Biochemist: What are the two sequences?

Structural biologist: The target is an ArsR family transcriptional regulator from Betaproteobacteria: MSEANLSTSSTAEASYEPWVSPDQAEVHFILERASRYFSLLAEPARLRILQAVCDKECSVQEIVGQTSLPQPNVSRHLSLLFNAGVLSRRRDGTFVFYKVSDPLVTQLCRTVCVHLATSALAKPSVV

The starting design is an 89-residue minibinder: PSTRDRALSIAEEMIEEFPEYFKGFKVSSLYNEFDEDDLLIFLQEDYLALAKNKKNAPKARAFMKRKAEEVKNEDPELYKELMAAIKAS

This is the structural model for those sequences.
């Protein structure tokens, strides 16, 4: 591992495309991760599940009952949210329970929902 | 085959056996989005849901018993998980 750079640097006047600076590269990396985080919220079914579990630990059956989503689809969304670190889960025998482990997601969803509920989308009708 | 591969195969067969219950579910999700634990939970929860419906319950129980017996010697831990779901139904 001692010889990292075998190529000589170019002495030619070739110009390559501008590099993203180290600070800009870190910002781009953060934005990519933020994009993936927002994609977790970009589906109404997942928002309904998050609403069901936001205040308490819930069994899968409770989530299915509260969301009225097909159970296989609930399972898929719970798996995605768990693997992303948004939810944690606990087995107790054959019962599985989910709860929010990232309170940021709950706060963000509530903030957006409050904003939409108070915004111009509910403006009074005009003739 | 790993425990994940066995659980995945069982989940695929469950979807084939109960097409109305799984209507609209994308089987490709099982390959890309489910690890071993996810697949075990999927099998348990969907089996329990199938077993609650009187029309599906005898077929669902027979399916799970058959799959449990098929892995009993090769994957005793998977066998225990499947039998626990059967006993809970």
């Amino acid at each position: 591992m001692s010889e990292a750079n075998l190529s000589t640097s170019s002495t030619a006047e070739a110009s390559y495309e501008p590099w993203v600076s180290p600070d800009q590269a870190e910002v781009h990396f953060i934005l990519e991760r933020a994009s993936r985080y927002f994609s977790l919220l970009a589906e109404p079914a997942r928002l309904r599940i998050l609403q069901a579990v936001c205040d308490k630990e819930c069994s899968v059956q409770e989530i299915v009952g509260q969301t009225s989503l097909p159970q296989p689809n609930v399972s898929r969304h719970l798996s995605l949210l768990f693997n992303a670190g948004v939810l944690s889960r606990r087995r107790d025998g054959t019962f599985v329970f989910y709860k929010v482990s990232d309170p940021l997601v709950t706060q963000l969803c509530r903030t957006v929902c409050v904003h939409l509920a108070t915004s111009a989308l509910a403006k009074p009708s005009v003739v | 085959p790993s425990t994940r591969d066995r659980a995945l195969s069982i989940a695929e067969e469950m979807i084939e056996e109960f097409p109305e219950y799984f209507k609209g579910f994308k089987v490709s999700s099982l390959y890309n989005e489910f690890d071993e634990d996810d697949l075990l939970i999927f099998l348990q929860e969907d089996y329990l849901a199938l077993a609650k419906n009187k029309k599906n319950a005898p077929k669902a129980r027979a399916f799970m018993k058959r799959k449990a017996e098929e892995v009993k010697n090769e994957d005793p831990e998977l066998y225990k998980e499947l039998m626990a779901a059967i006993k809970a139904s």

The structures and binding effects we discuss, however plausible, are computed and not measured.

Biochemist: Where does the binder sit?

Structural biologist: On a helical surface of the target, including Gln71, Pro72, Ser75, Arg76, Ser79, Leu80 and Asn83, and on nearby strands carrying Arg89, Arg91 and Val96. The binder uses an aromatic-rich loop region, its second helix and a little of its fourth.

Biochemist: The first round is Y31P. What does the binder's Tyr31 touch?

Structural biologist: It lies in a loop, with no steady target contact. With proline, the design is expected to be a stronger binder and becomes the current lead. Pro31 has no steady contact either, and the binder's Lys26 approaches the like-charged target Arg76, so contacts don't explain the gain. Proline may restrict the loop to a useful shape.

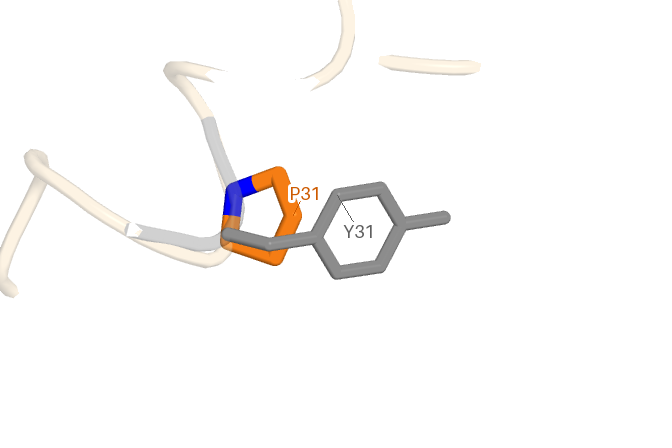
Y31P, with the old side chain gray and the new one orange; target residues, blue in these close-ups, are too distant to appear here. Each close-up shows one of several predicted models, with close polar atoms joined by dashes; a bond that most other predictions lack is treated as absent in the text.

Biochemist: And E33Y, in the same loop?

Structural biologist: Glu33 forms a salt bridge with the target's Arg76, packs against Leu80 and hydrogen-bonds to Ser79 through backbone. The modelled interface deteriorates sharply. No reliable pose emerges, so I can only suggest that trading a charge partner for a bulky ring disrupts this patch.

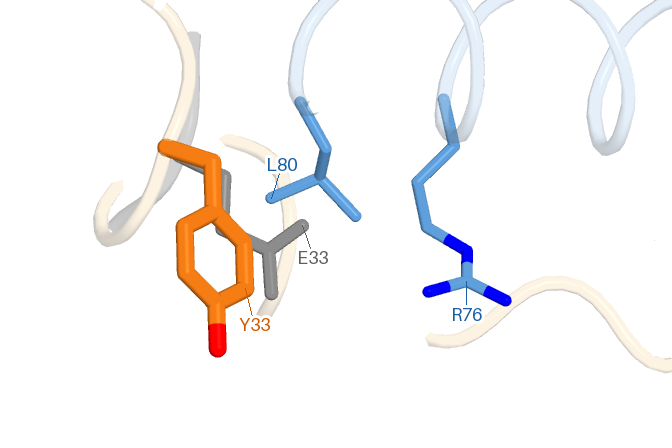
E33Y beside the target's Arg76 and Leu80.

Biochemist: What about F42Y?

Structural biologist: Phe42, in the second helix, rests on the target's Pro72. The mutant is expected to be a far weaker binder, and its placement is uncertain. Tyrosine adds only a hydroxyl, but that group may lack room or a hydrogen-bond partner here.

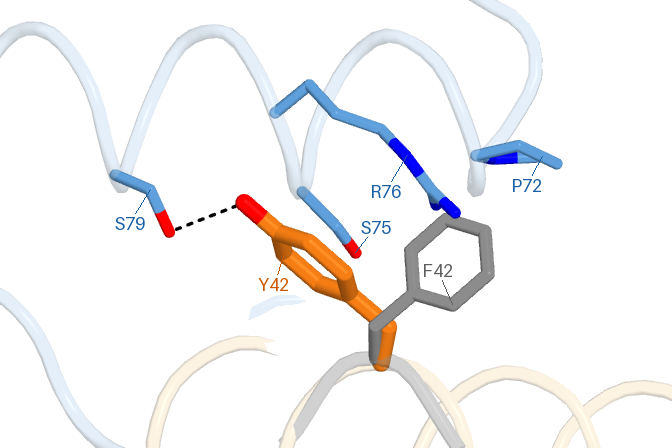
F42Y with the target's Pro72, Ser75, Arg76 and Ser79.

Biochemist: How do F22M and A84E fare together?

Structural biologist: Loop residue Phe22 also lies against the target's Pro72, while Ala84, in the fourth helix, grazes Thr94. The modelled interface deteriorates greatly. Met22 still meets Pro72, but Glu84 finds no steady partner. The binder's Phe42 loses Pro72, and its Asp37 loses a salt bridge to Arg89. A flexible methionine may support the aromatic cluster poorly, though this round cannot separate the mutations.

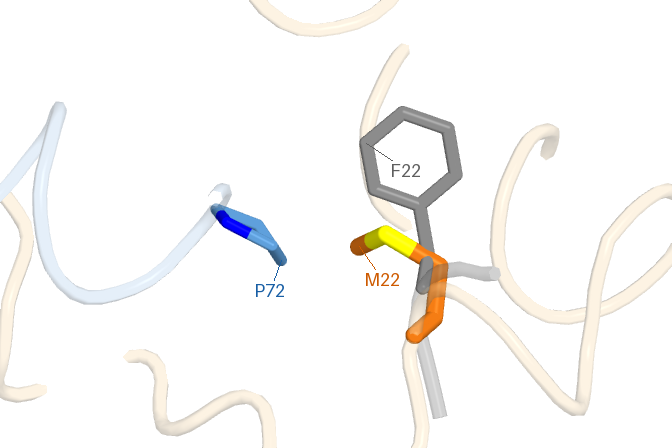
F22M next to the target's Pro72.

Biochemist: And S29Y with A49S?

Structural biologist: Ser29, in the loop, lies against the target's Arg76, and Ala49, in the second helix, just brushes Gln71. The modelled interface is about as good as before, so the current lead stays. Both replacements keep roughly those contacts, which suggests that the extra ring and hydroxyl find little to do.

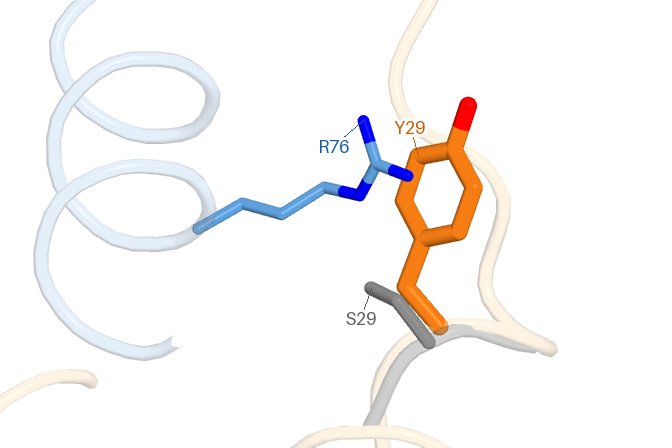
S29Y near the target's Arg76.

Biochemist: D38N removes a charge. What does that aspartate do?

Structural biologist: From the second helix, Asp38 hydrogen-bonds to the target's Ser79 and Asn83 and forms a salt bridge with Arg89. Predicted binding hardly shifts, and the mutation is left behind. Asn38 hydrogen-bonds to all three, while the binder's Phe34 gains packing on Ser75 and Ser79. A similarly shaped amide can apparently stand in for the charge.

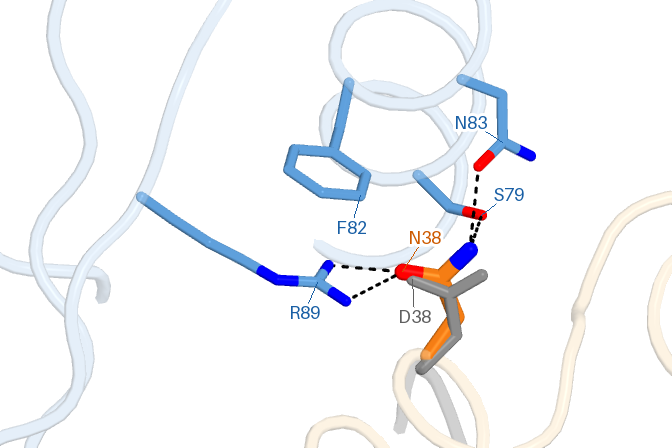
D38N among the target's Ser79, Phe82, Asn83 and Arg89.

Biochemist: What happens with F22Y?

Structural biologist: This again replaces the phenylalanine against the target's Pro72. The design is expected to be a weaker binder. Tyr22 keeps that packing, and the binder's Asp46 even gains a hydrogen bond to Gln71, so the contacts give no clear cause. Considering methionine too, the position may prefer a plain, nonpolar ring.

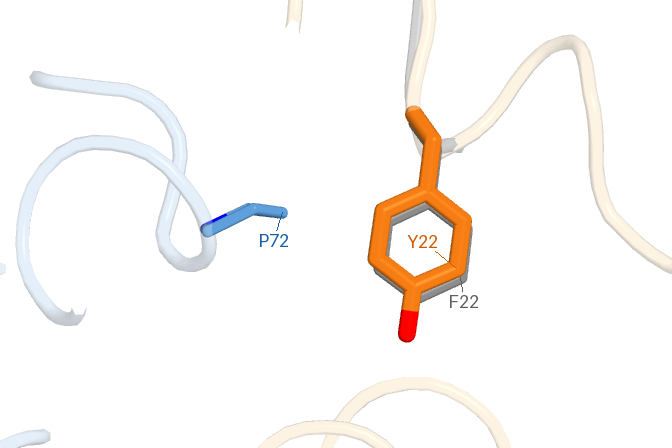
F22Y against the target's Pro72.

Biochemist: And A49N?

Structural biologist: Ala49 makes only glancing contact with the target's Gln71. With asparagine, the modelled interface deteriorates, although Asn49 packs more fully against Gln71. Serine was tolerated in its paired round, so perhaps only small residues fit comfortably. Asparagine also favors helices less than alanine does.

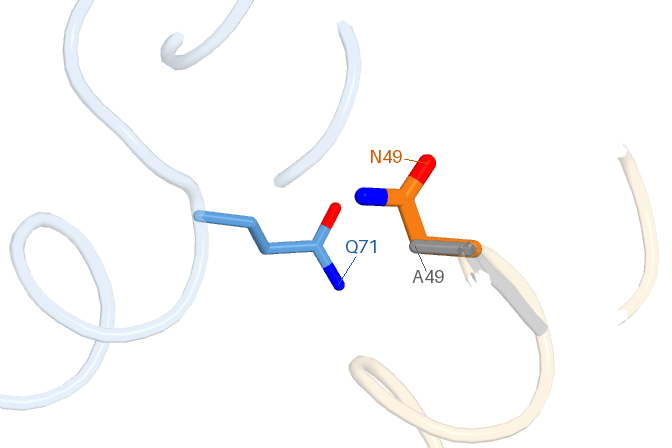
A49N beside the target's Gln71.

Biochemist: What does E45Y do?

Structural biologist: Glu45, in the second helix, packs against the target's Val60 and has a backbone-mediated hydrogen bond with Gln71. Here we expect a much weaker binder. There is no trustworthy pose to inspect, but a rigid ring may not fit where the slender, flexible glutamate does.

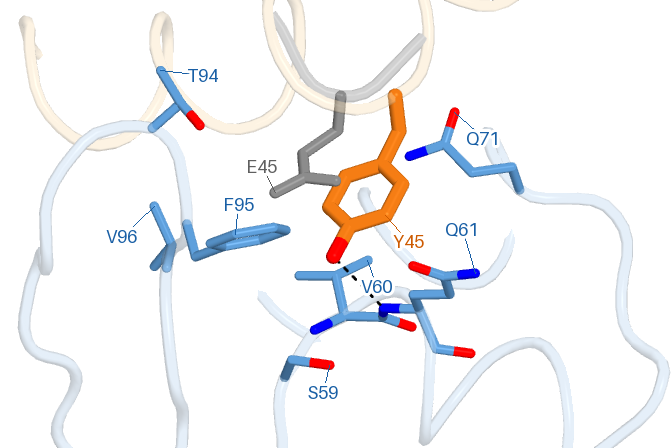
E45Y with the target's Ser59, Val60, Gln61, Gln71, Thr94, Phe95 and Val96.

Biochemist: How about Y21H?

Structural biologist: Tyr21 is another loop aromatic on the target's Pro72. The modelled interface neither improves nor deteriorates appreciably, and tyrosine stays. His21 packs on both Gln71 and Pro72, while the binder's Glu45 trades its Gln71 hydrogen bond for one to Gln61. A smaller, polar ring seems adequate.

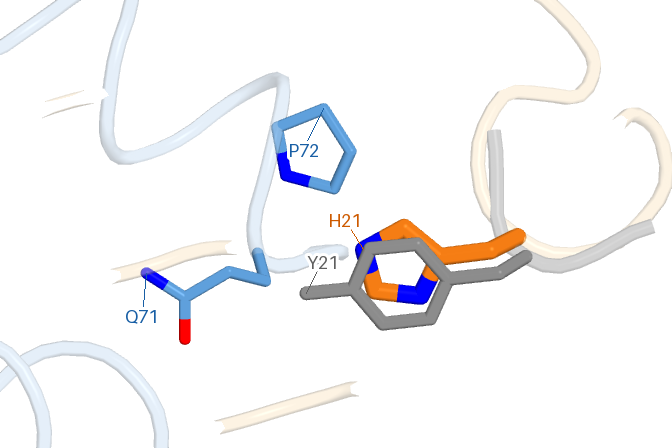
Y21H with the target's Gln71 and Pro72.

Biochemist: And D46S?

Structural biologist: In the current lead, Asp46 of the second helix only skims the target's Gln71, Pro72 and Ser75. The modelled interface improves, and this becomes the current lead. Ser46 hydrogen-bonds to Gln71, as Tyr21 now does, although the binder's Glu45 loses its bond to Gln71 and Glu81 its salt bridge to Arg91. A small hydroxyl probably suits this neutral patch better than a carboxylate, which is costly to strip of water.

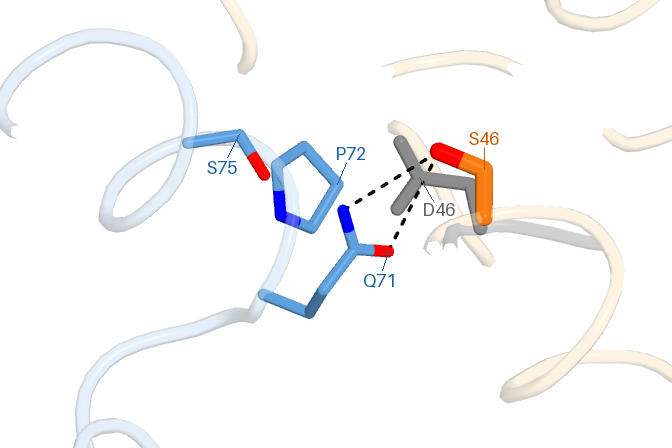
D46S near the target's Gln71, Pro72 and Ser75.

Biochemist: What comes of pairing S29D with A84E?

Structural biologist: Ser29 lies against the target's Arg76, and Ala84 is at the fringe of Thr94. The double mutant is expected to be a stronger binder and takes over as the current lead. Asp29 scarcely reaches Arg76, while Glu84 makes a backbone-mediated hydrogen bond with Thr94. The binder's Phe25, Phe34 and Gln44 gain packing on Asn73, Leu80 and Thr94, respectively, and Glu33 loses its bonds to Arg76 and Ser79.

Added negative charge may suit this arginine-rich surface, but neither mutation can take the credit alone. A84E is evidently tolerable here, which casts suspicion on F22M in the earlier pair. And since Glu33's salt bridge can go, E33Y may have suffered more from bulk than from lost charge.

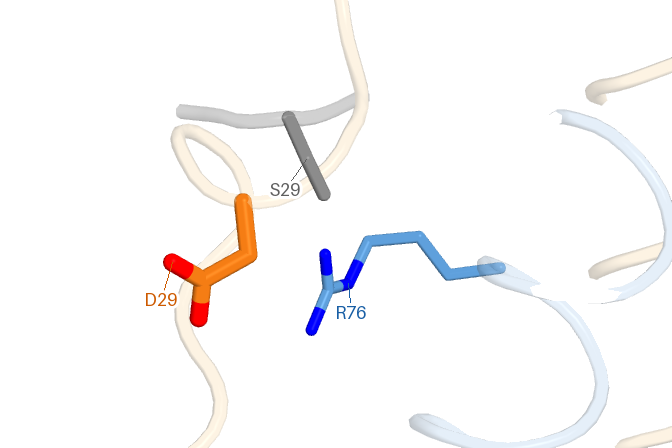
S29D beside the target's Arg76.

Biochemist: What about Y21Q?

Structural biologist: Tyr21 now hydrogen-bonds to the target's Gln71 as well as covering Pro72. Expected binding is essentially unchanged, so the current lead stands. Gln21 keeps the hydrogen bond without the packing. As histidine was also tolerated, reaching Gln71 may matter more than having a large ring.

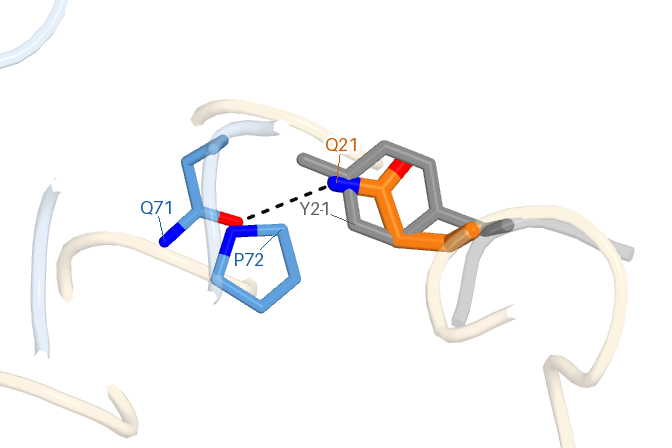
Y21Q by the target's Gln71 and Pro72.

Biochemist: And E81S, in the fourth helix?

Structural biologist: In the current lead, Glu81 again has its salt bridge to the target's Arg91. The modelled interface holds about level, and glutamate is kept. Ser81 has no steady target contact, so the bridge probably contributes little, as is common for ion pairs exposed to water.

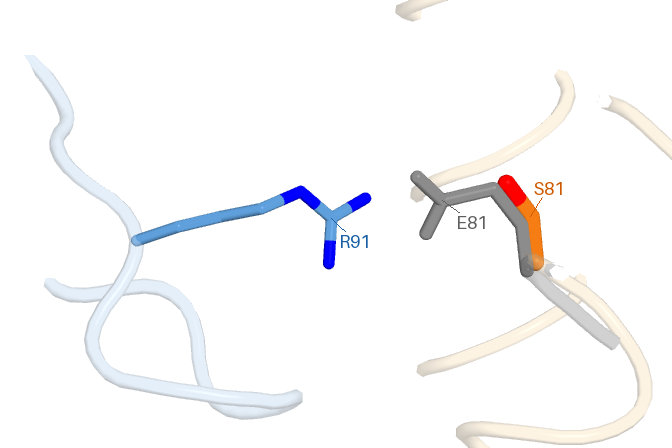
E81S near the target's Arg91.

Biochemist: How does E45N turn out?

Structural biologist: Glu45 now hydrogen-bonds to the target's Ser75 and Tyr98 while packing on Val60. With asparagine, a weaker binder is expected. Asn45 keeps Val60 but loses both hydrogen bonds, and the binder's Phe42 loses contact with Ser75. With tyrosine also disfavored, the position seems to need glutamate's combination of reach, slim shape and hydrogen-bond acceptors.

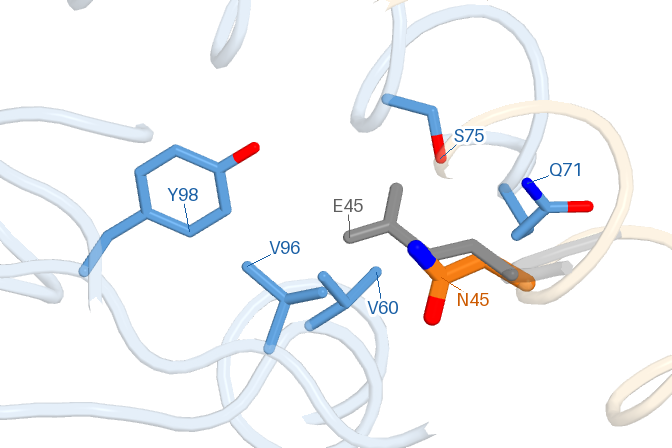
E45N among the target's Val60, Gln71, Ser75, Val96 and Tyr98.

Biochemist: And F25Y with A85G?

Structural biologist: Loop residue Phe25 spans the target's Pro72, Asn73 and Arg76, while Ala85, in the fourth helix, hydrogen-bonds to Thr94 through backbone. The modelled interface deteriorates severely. Tyr25 keeps only Pro72, Gly85 hardly meets Thr94, and the binder's Phe34, Phe42 and Gln44 each lose a contact. The hydroxyl could displace the ring, glycine could loosen the helix, or both.

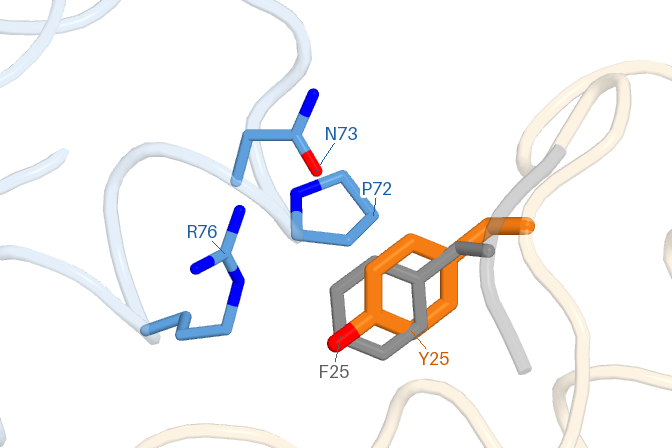
F25Y with the target's Pro72, Asn73 and Arg76.

Biochemist: What about F34V with S46F?

Structural biologist: Phe34, in the loop, covers the target's Arg76, Ser79 and Leu80, and Ser46 hydrogen-bonds to Gln71. This pair is expected to make a weaker binder. Val34 only grazes Ser79. Phe46 gives up the hydrogen bond and packs on Pro72, while the binder's Phe42 shifts from Pro72 to Arg76 and Ser79. Its Glu84 and Ala85 also lose their bonds to Thr94. Lost bulk at one position and crowding at the other are both plausible causes.

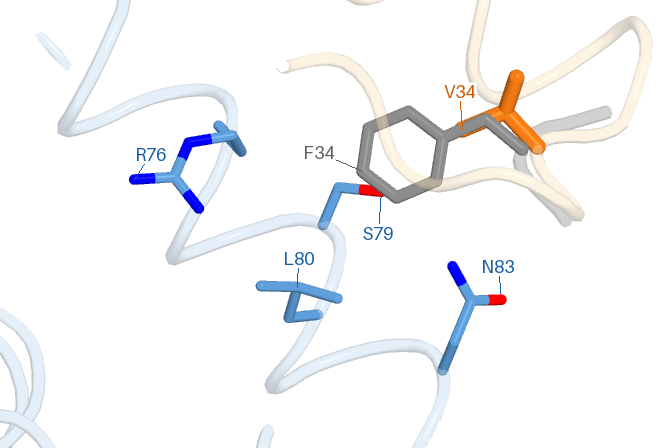
F34V beside the target's Arg76, Ser79, Leu80 and Asn83.

Biochemist: Which design comes out best overall?

Structural biologist: The one carrying Y31P, D46S, S29D and A84E: PSTRDRALSIAEEMIEEFPEYFKGFKVSDLPNEFDEDDLLIFLQESYLALAKNKKNAPKARAFMKRKAEEVKNEDPELYKELMEAIKAS

It is expected to be a far stronger binder than the starting design, and its interface is predicted with confidence.

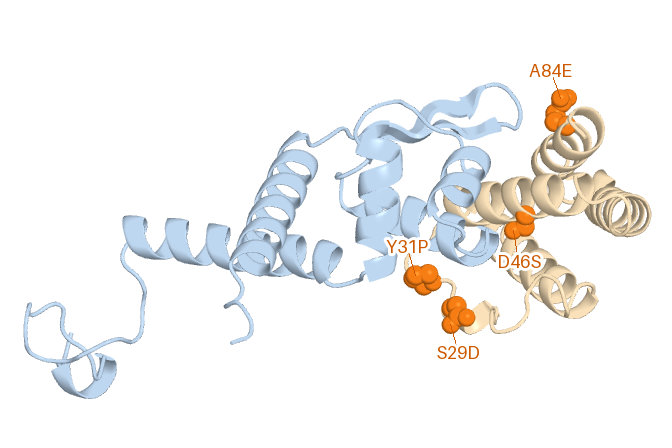
The final complex, with the target pale blue, the binder pale orange and the side chains that differ from the start as orange spheres.

Biochemist: So what does this target want from a binder?

Structural biologist: The predictions favor nonpolar rings over the target's helix, with binder Phe22, Phe25 and Phe42 around Pro72, and Phe34 across Arg76, Ser79 and Leu80. The evidence is clearest for Phe22 and Phe42, since the other two change only in pairs.

Around that core, they favor well-fitted polar groups on the binder: Glu45 reaching Ser75 and Tyr98, a small Ser46 bonding to Gln71, and aspartate or asparagine at 38 facing Asn83 and Arg89. Proline suits loop position 31, and Asp29 and Glu84 help as a pair. Binder positions 21 and 81 are more forgiving.

The predictions argue against adding hydroxyls to the core phenylalanines, placing tyrosine at 33 or 45, shortening Glu45 to asparagine, or putting asparagine at 49.